Target: bacterial D,D-heptose 1,7-bisphosphate phosphatase

Target sequence: MVIENNIKRPAVFLDRDGTIIEDRGHLSRPSQVIFFTETVSALRRLNELFDLFIVTNQSGVAKGLLTMDDVGCVNGHVVSYLAECGIRITDIYVCPHDSSDNCECIKPKPYFLKKAEKEHGIDLSRSFAIGDHPHDVAFAENAGAHGIYVLTGHGMKHRHELSKEALIAAGIEAAADIICRSAAAGR

Starting minibinder: MAEKELEEFLDRMMEKFRFPSFSKFGFMAESIAGFRKVLLKYMTGEERERYLRLKEAWERERR

Predicted structure:
Amino acid sequence: MVIENNIKRPAVFLDRDGTIIEDRGHLSRPSQVIFFTETVSALRRLNELFDLFIVTNQSGVAKGLLTMDDVGCVNGHVVSYLAECGIRITDIYVCPHDSSDNCECIKPKPYFLKKAEKEHGIDLSRSFAIGDHPHDVAFAENAGAHGIYVLTGHGMKHRHELSKEALIAAGIEAAADIICRSAAAGR
Amino acid sequence: MAEKELEEFLDRMMEKFRFPSFSKFGFMAESIAGFRKVLLKYMTGEERERYLRLKEAWERERR
């Protein structure tokens, strides 16, 4: 039995494009990856307190612009680079569907949060999701987790679509500040 | 063959070191190169030797 002691762990679920790396469209090669300057320092701080996951909608697959191998190659580069920097990504979840496909897994549907809870023993009530689209905040809230909106990527463009109660950060470092302060105060 | 053996070994190492399954990233030369530094950091000498032999065998079969 994988979780015999029943201890669940808090996690941070990270959107990829526009949140930890620059959003440059449908990335297909490692050479296209550009990390934000503050990504490594922010994620290192978070990883001391949280398991880290990546959850990404990759509609380019459904549109025929990318293959799953392309997505895997880019994700492998992201994860291996972070690991070289001392940051452990516990798992990565990809939705390859278009928004019109009515799939089960596209954000803001909380499918991958519930999957991580089951597969990795995550306590969603103590967990956060960070992303640059309103659907990343709703993704978290739909499963009882906490959403942090960032203004990098497409965040400035869609900011007005958020509720007044939304937690907004300038970028991944500021999001980590909010999360780490929350962990210190409530735990 | 060599590819399958290398993939199974890499998945075992990724699981041992608590990284995502290597299969989530595909079995491509760039992905293998990207994880090499990470894997060598955590491997024992015996694991490192096995990795290098399997990688060489796989590269030879690719040609």

All structures and binding effects here come from computation, not measurement.

## Candidate 1

Q: Is F35Y predicted to bind better or worse than the starting design?

A: Far worse. Binder Phe35, in helix 2, rests against target Gly76, Val79 and Ser80. Tyrosine adds only a hydroxyl, yet no reliable pose emerges, suggesting a close fit with little room for a polar group.

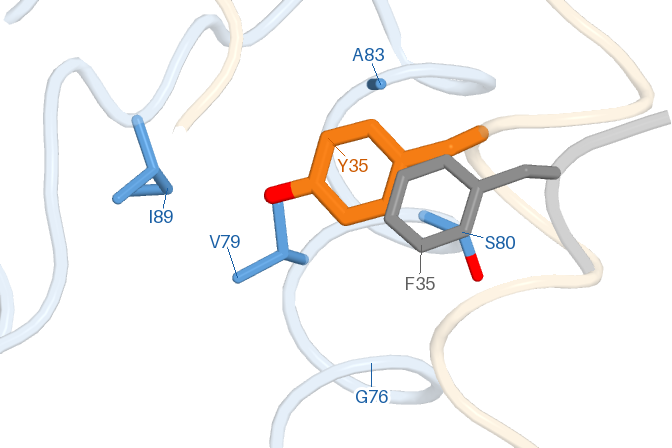
F35Y overlaid on the earlier pose, with the old side chain gray, the new one orange, and target residues including Gly76, Val79 and Ser80 blue. Only one of the repeated predictions is pictured each time, with dashes for its possible hydrogen bonds; the discussion ignores those that don't recur across predictions.

## Candidate 2

Q: What verdict does M28N+Y42R earn?

A: Very favourable; predicted binding rises sharply, making this the working design. In the binder's loop, Met28 has no steady contact, while Asn28 grazes target Cys73. In helix 2, Arg42 gives up Tyr42's faint contact with target Arg88, and binder Phe17 loses its backbone hydrogen bond to that residue. These contacts do not explain the gain.

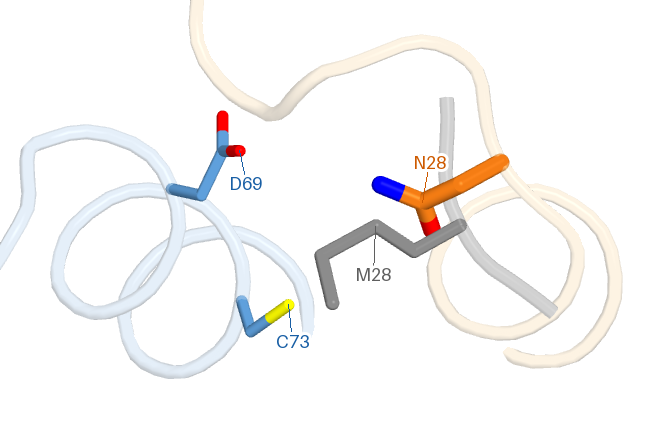
M28N beside target Asp69 and Cys73.

## Candidate 3

Q: What does R18L do to affinity?

A: It greatly lowers predicted affinity. Binder loop residue Arg18 lies against target Arg88 and makes a backbone hydrogen bond to it. Leucine removes the pairing of like charges but leaves the binding mode uncertain, so that repulsion may matter less than the fit.

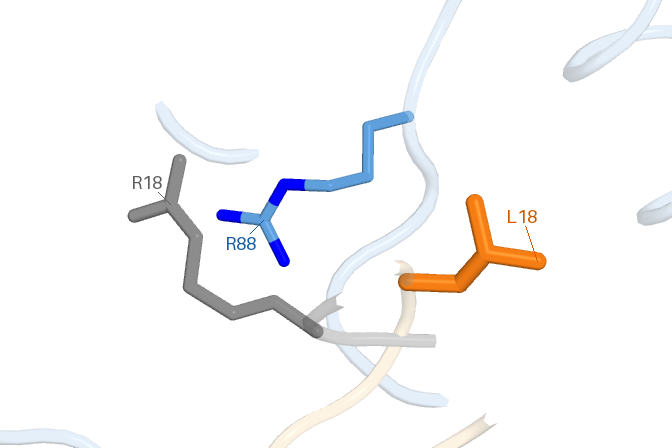
R18L overlaid on the earlier pose, beside target Arg88.

## Candidate 4

Q: Does F17D+F35M outperform the working design?

A: No, it is predicted to fall far short. Binder Phe17, in helix 1, only brushes target Arg88, whereas Phe35 covers target Gly76, Val79 and Ser80. The variant cannot be placed confidently. Losing the flat ring at 35 is a plausible cause, though Asp17 may contribute.

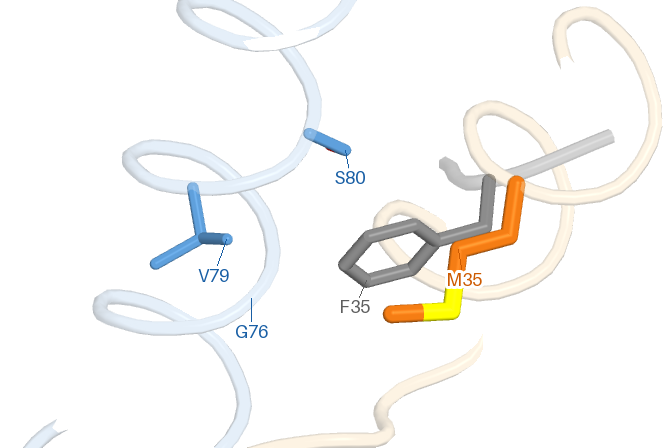
F35M overlaid on the earlier pose, near target Gly76, Val79 and Ser80.

## Candidate 5

Q: Would P20R+F35Y bind better or worse?

A: Much worse, by prediction, with no dependable pose. Arginine replaces a rigid loop proline that touches target Thr90 and Asp91. Since F35Y is damaging alone, the effect of P20R remains unknown.

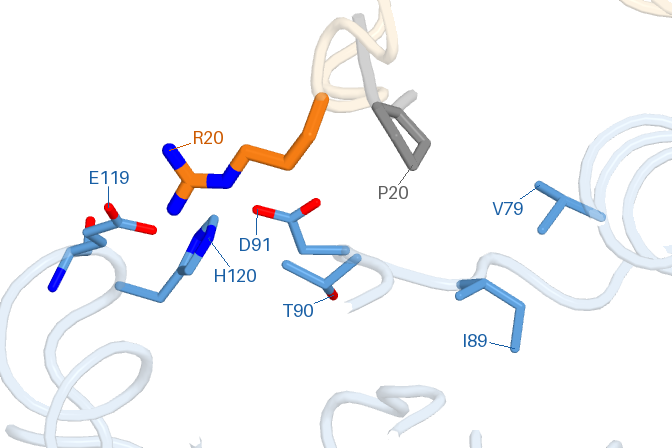
P20R overlaid on the earlier pose, near target Ile89, Thr90 and Asp91.

## Candidate 6

Q: What is the verdict on F25H?

A: Unfavourable; modelled binding goes down. Binder loop residue Phe25 nestles among target Asn75, Gly76, Val79 and Ile92. Histidine keeps only Ile92 of these, while hydrogen-bonding to its backbone and to target Asp91.

The pose shifts: binder Pro20 gains target Ile89 and Ile92, and binder Phe27 reaches Gly76. However, binder Lys24 loses its salt bridge to Asp91 and its hydrogen bond and packing with Ile92. The new contacts apparently fail to repay those losses.

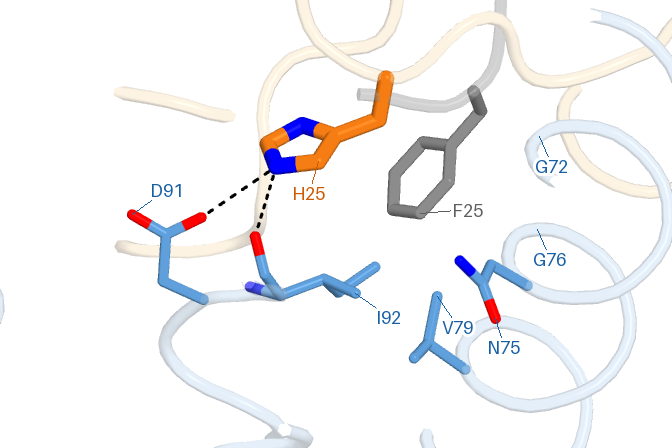
F25H among target Asn75, Gly76, Val79, Asp91 and Ile92.

## Candidate 7

Q: How does F35D+R36E affect affinity?

A: Computed affinity falls steeply, and no convincing complex forms. Binder Arg36 has no stable target contact, so the likelier cause is replacing Phe35 with a charge, costly to bury against target Gly76 and Val79. Neither substitution is tested alone.

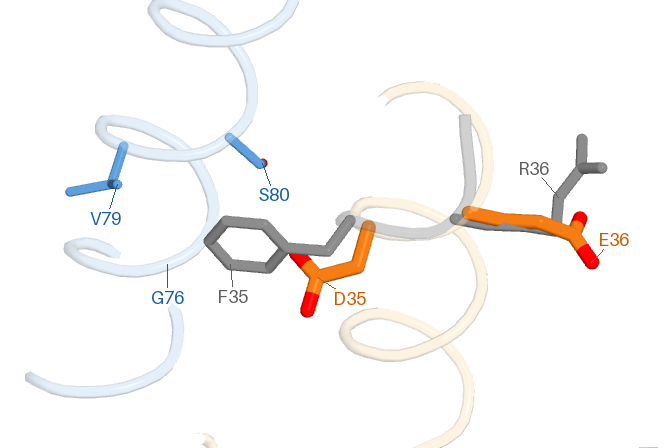
F35D+R36E overlaid on the earlier pose, near target Gly76, Val79 and Ser80.

## Candidate 8

Q: Does R18Y+K37R beat the working design?

A: No, predicted binding is far weaker, and the pose is unresolved. Binder Lys37, in helix 2, only skims target Glu84, and arginine preserves its charge. As with R18L, suspicion falls on disturbing binder Arg18's contact with target Arg88.

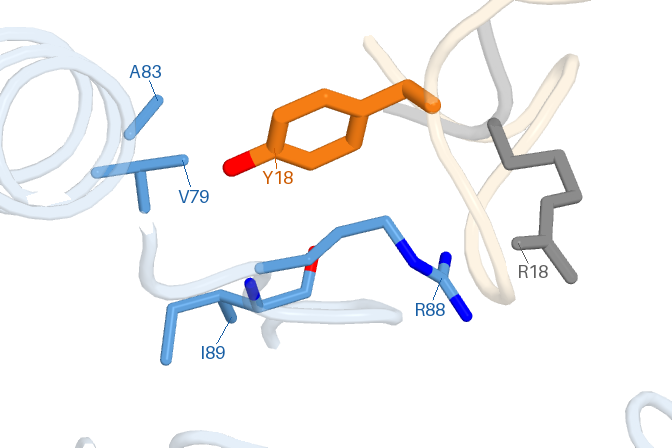
R18Y overlaid on the earlier pose, near target Ala83, Arg88 and Ile89.

## Candidate 9

Q: Should G34M bind better or worse?

A: Better; predicted binding improves, and the substitution is carried forward. Binder Gly34, in helix 2, makes a backbone hydrogen bond to target Ser80. Methionine instead lies across target Cys73, Gly76 and His77. The added packing probably outweighs losing both that bond and binder Glu30's contact with target Pro30.

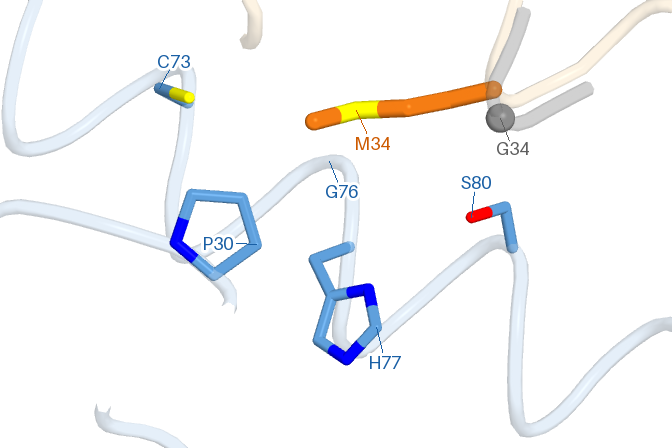
G34M beside target Cys73, Gly76, His77 and Ser80.

## Candidate 10

Q: How should P20S+M34Q be judged?

A: Very unfavourably; expected binding drops sharply. Binder Ser20 trades proline's packing against target Thr90 and Asp91 for a hydrogen bond to Asp91. Binder Gln34 still touches target Gly76 and His77, hydrogen-bonds to the Cys73 backbone, and restores the backbone bond to Ser80. The new polar side chains may not recover the cost of shedding water, and the loop may loosen.

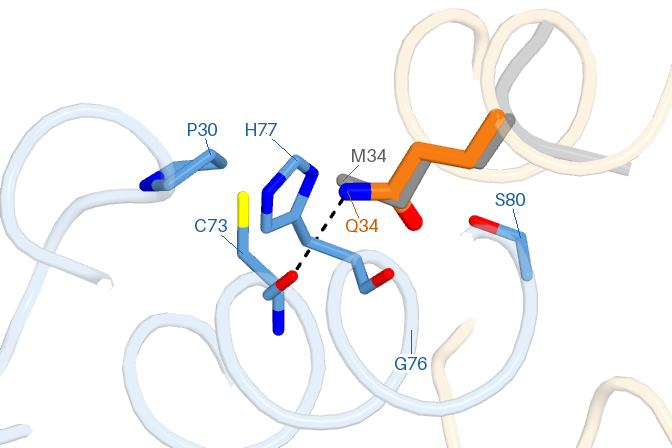
M34Q beside target Cys73, Gly76, His77 and Ser80.

## Candidate 11

Q: What happens to affinity with F19L+F35Y?

A: It is predicted to fall greatly. Binder loop residue Phe19 leans on target Ala83 and Arg88, while leucine scarcely reaches Ala83 and Ile89. Binder Tyr35 hydrogen-bonds to the target Gly76 backbone but loses Val79, and binder Pro20 exchanges target Thr90 for Val79. Poorer nonpolar packing at both substituted positions could be responsible.

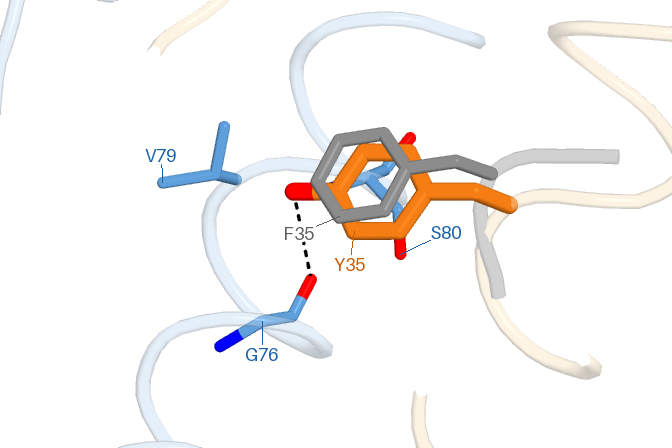
F35Y against target Gly76, Val79 and Ser80.

## Candidate 12

Q: Does K37H+V38M outperform the working design?

A: No, it underperforms badly in prediction, with no trustworthy pose. In helix 2, binder Val38 sits against target Ala83 and Glu84, and Lys37 lightly touches Glu84. Methionine may be too long, or the positive charge at 37 may be missed.

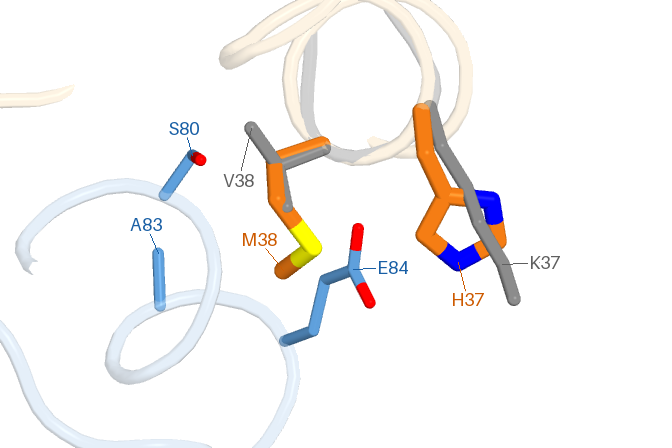
K37H+V38M overlaid on the earlier pose, near target Ser80, Ala83 and Glu84.

## Candidate 13

Q: Is N28I expected to bind better or worse?

A: Far worse, and its placement is uncertain. Binder Asn28 has no persistent target contact in the working design, so contacts offer no explanation. Asparagine may allow a loop shape that branched isoleucine resists.

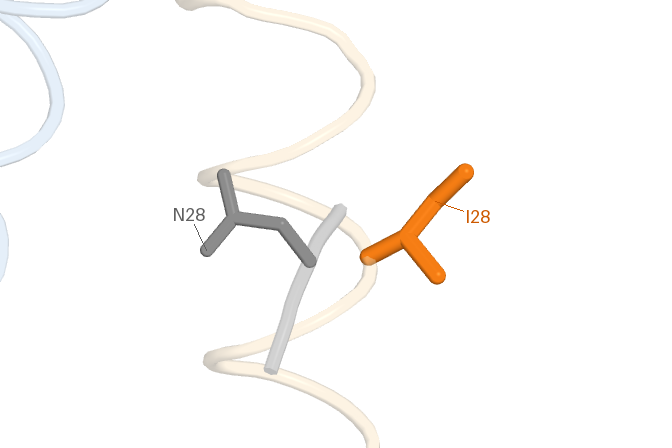
N28I overlaid on the earlier pose, with no target residue close enough to draw.

## Candidate 14

Q: What verdict does E30P receive?

A: Unfavourable; computed binding declines. Binder Glu30, in helix 2, rests against target Cys73, which proline hardly reaches. The shorter side chain or its backbone constraint may account for the loss.

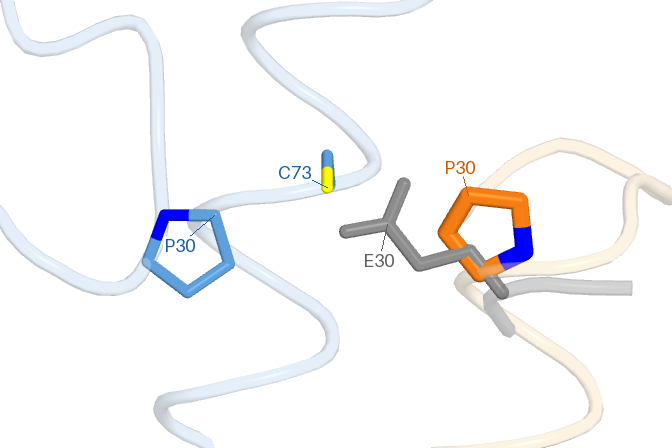
Binder substitution E30P near the target's Pro30 and Cys73.

## Candidate 15

Q: What does R18Q+P20F do to affinity?

A: It lowers modelled affinity greatly. Binder Gln18 keeps the backbone hydrogen bond and packing with target Arg88, and Phe20 adds target Val79, Ile89 and Ile92 to proline's contacts. However, binder Phe19 loses Arg88, and binder Lys24 no longer rests on Ile92. The bulky ring may crowd its neighbours, though losing Arg18 could also matter.

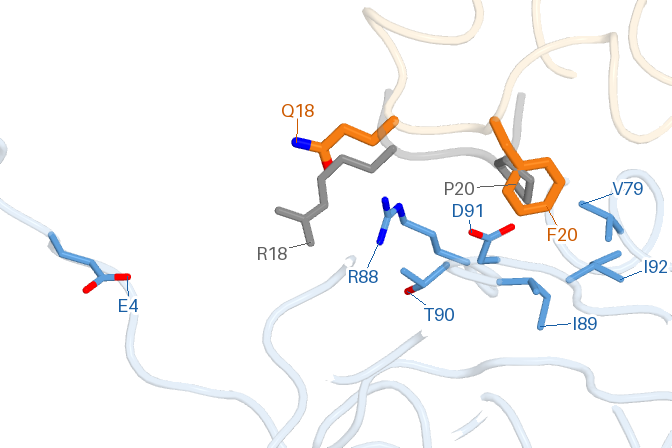
R18Q+P20F near target Val79, Arg88, Ile89, Asp91 and Ile92.

## Candidate 16

Q: Does E30F+M34K surpass the working design?

A: No, predicted binding is much poorer. Binder Phe30 keeps target Cys73 and adds target Pro30. Binder Lys34 touches that proline and hydrogen-bonds to target His77, but gives up methionine's contacts with Cys73 and Gly76. Partly burying a charge may be costly, although the two effects cannot be separated.

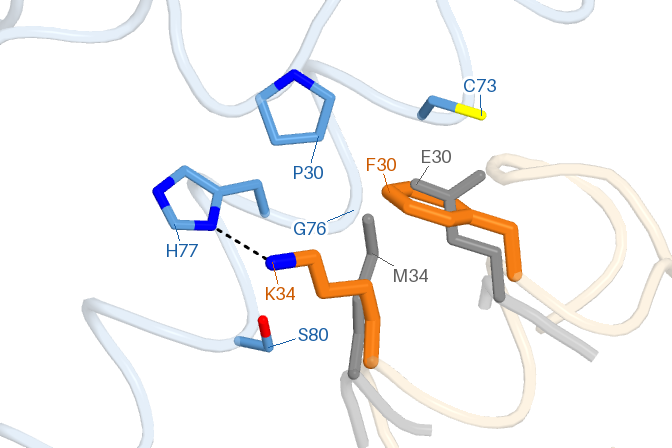
E30F+M34K near target Pro30, Cys73, Gly76 and His77.

## Candidate 17

Q: Would M34S+K37R bind better or worse?

A: Better; predicted binding improves, and both substitutions are kept. Binder Ser34 surrenders methionine's packing but regains the backbone hydrogen bond to target Ser80. Binder Arg37 settles against target Glu84, which lysine only grazes, plausibly helped by its longer reach toward an opposite charge. Binder Phe19 loses target Arg88, and binder Pro20 loses target Thr90. Neither substitution can be credited alone.

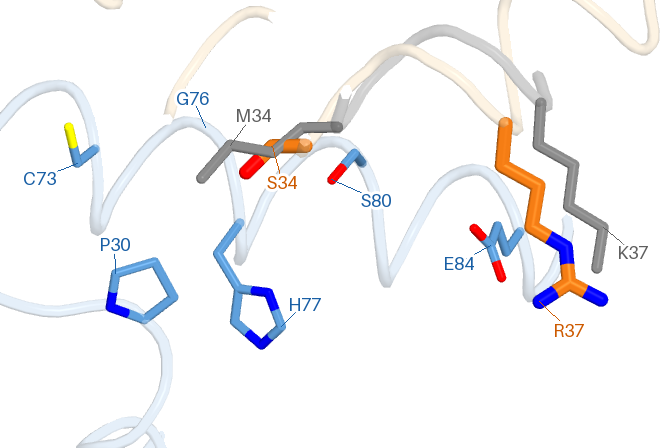
M34S+K37R near target Cys73, His77, Ser80 and Glu84.

## The final design

The best design overall carries M28N+G34S+K37R+Y42R. It has a confidently modelled interface and is predicted to bind far better than the start.

Final sequence: MAEKELEEFLDRMMEKFRFPSFSKFGFNAESIASFRRVLLKRMTGEERERYLRLKEAWERERR

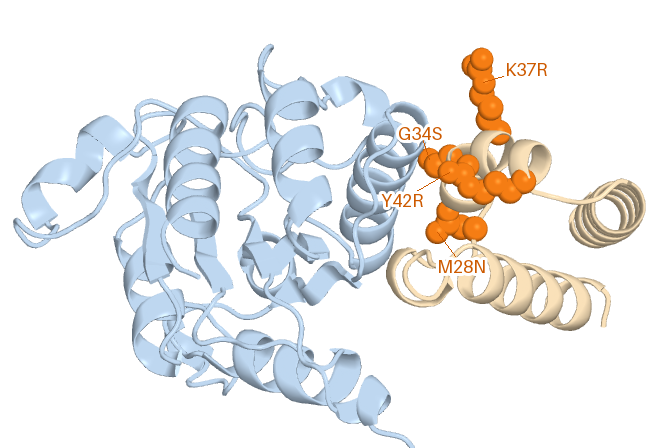
The final complex, with the target pale blue, the binder pale orange and side chains that differ from the start as orange spheres.

## What this target wants

The predictions favour phenylalanine at binder positions 25 and 35, covering the target helix around Gly76 and Val79. In the binder's loop, they favour Arg18 against target Arg88, Phe19 on target Ala83, compact Pro20 by target Asp91, and Lys24 bonding to Asp91 and the target Ile92 backbone. Asn28 is worth retaining despite having little contact.

Along binder helix 2, they favour Glu30 against target Cys73, with Arg37 and Val38 against target Glu84. Position 34 admits alternatives: methionine improves on glycine, and serine paired with Arg37 does better still.

The predictions discourage polar replacements for Phe25 or Phe35, leucine at 18, isoleucine at 28 and proline at 30. Every paired change involving Arg18 or Pro20 also fares poorly. Extra hydrogen bonds or contacts offer no assurance of better predicted binding when they disturb the existing fit.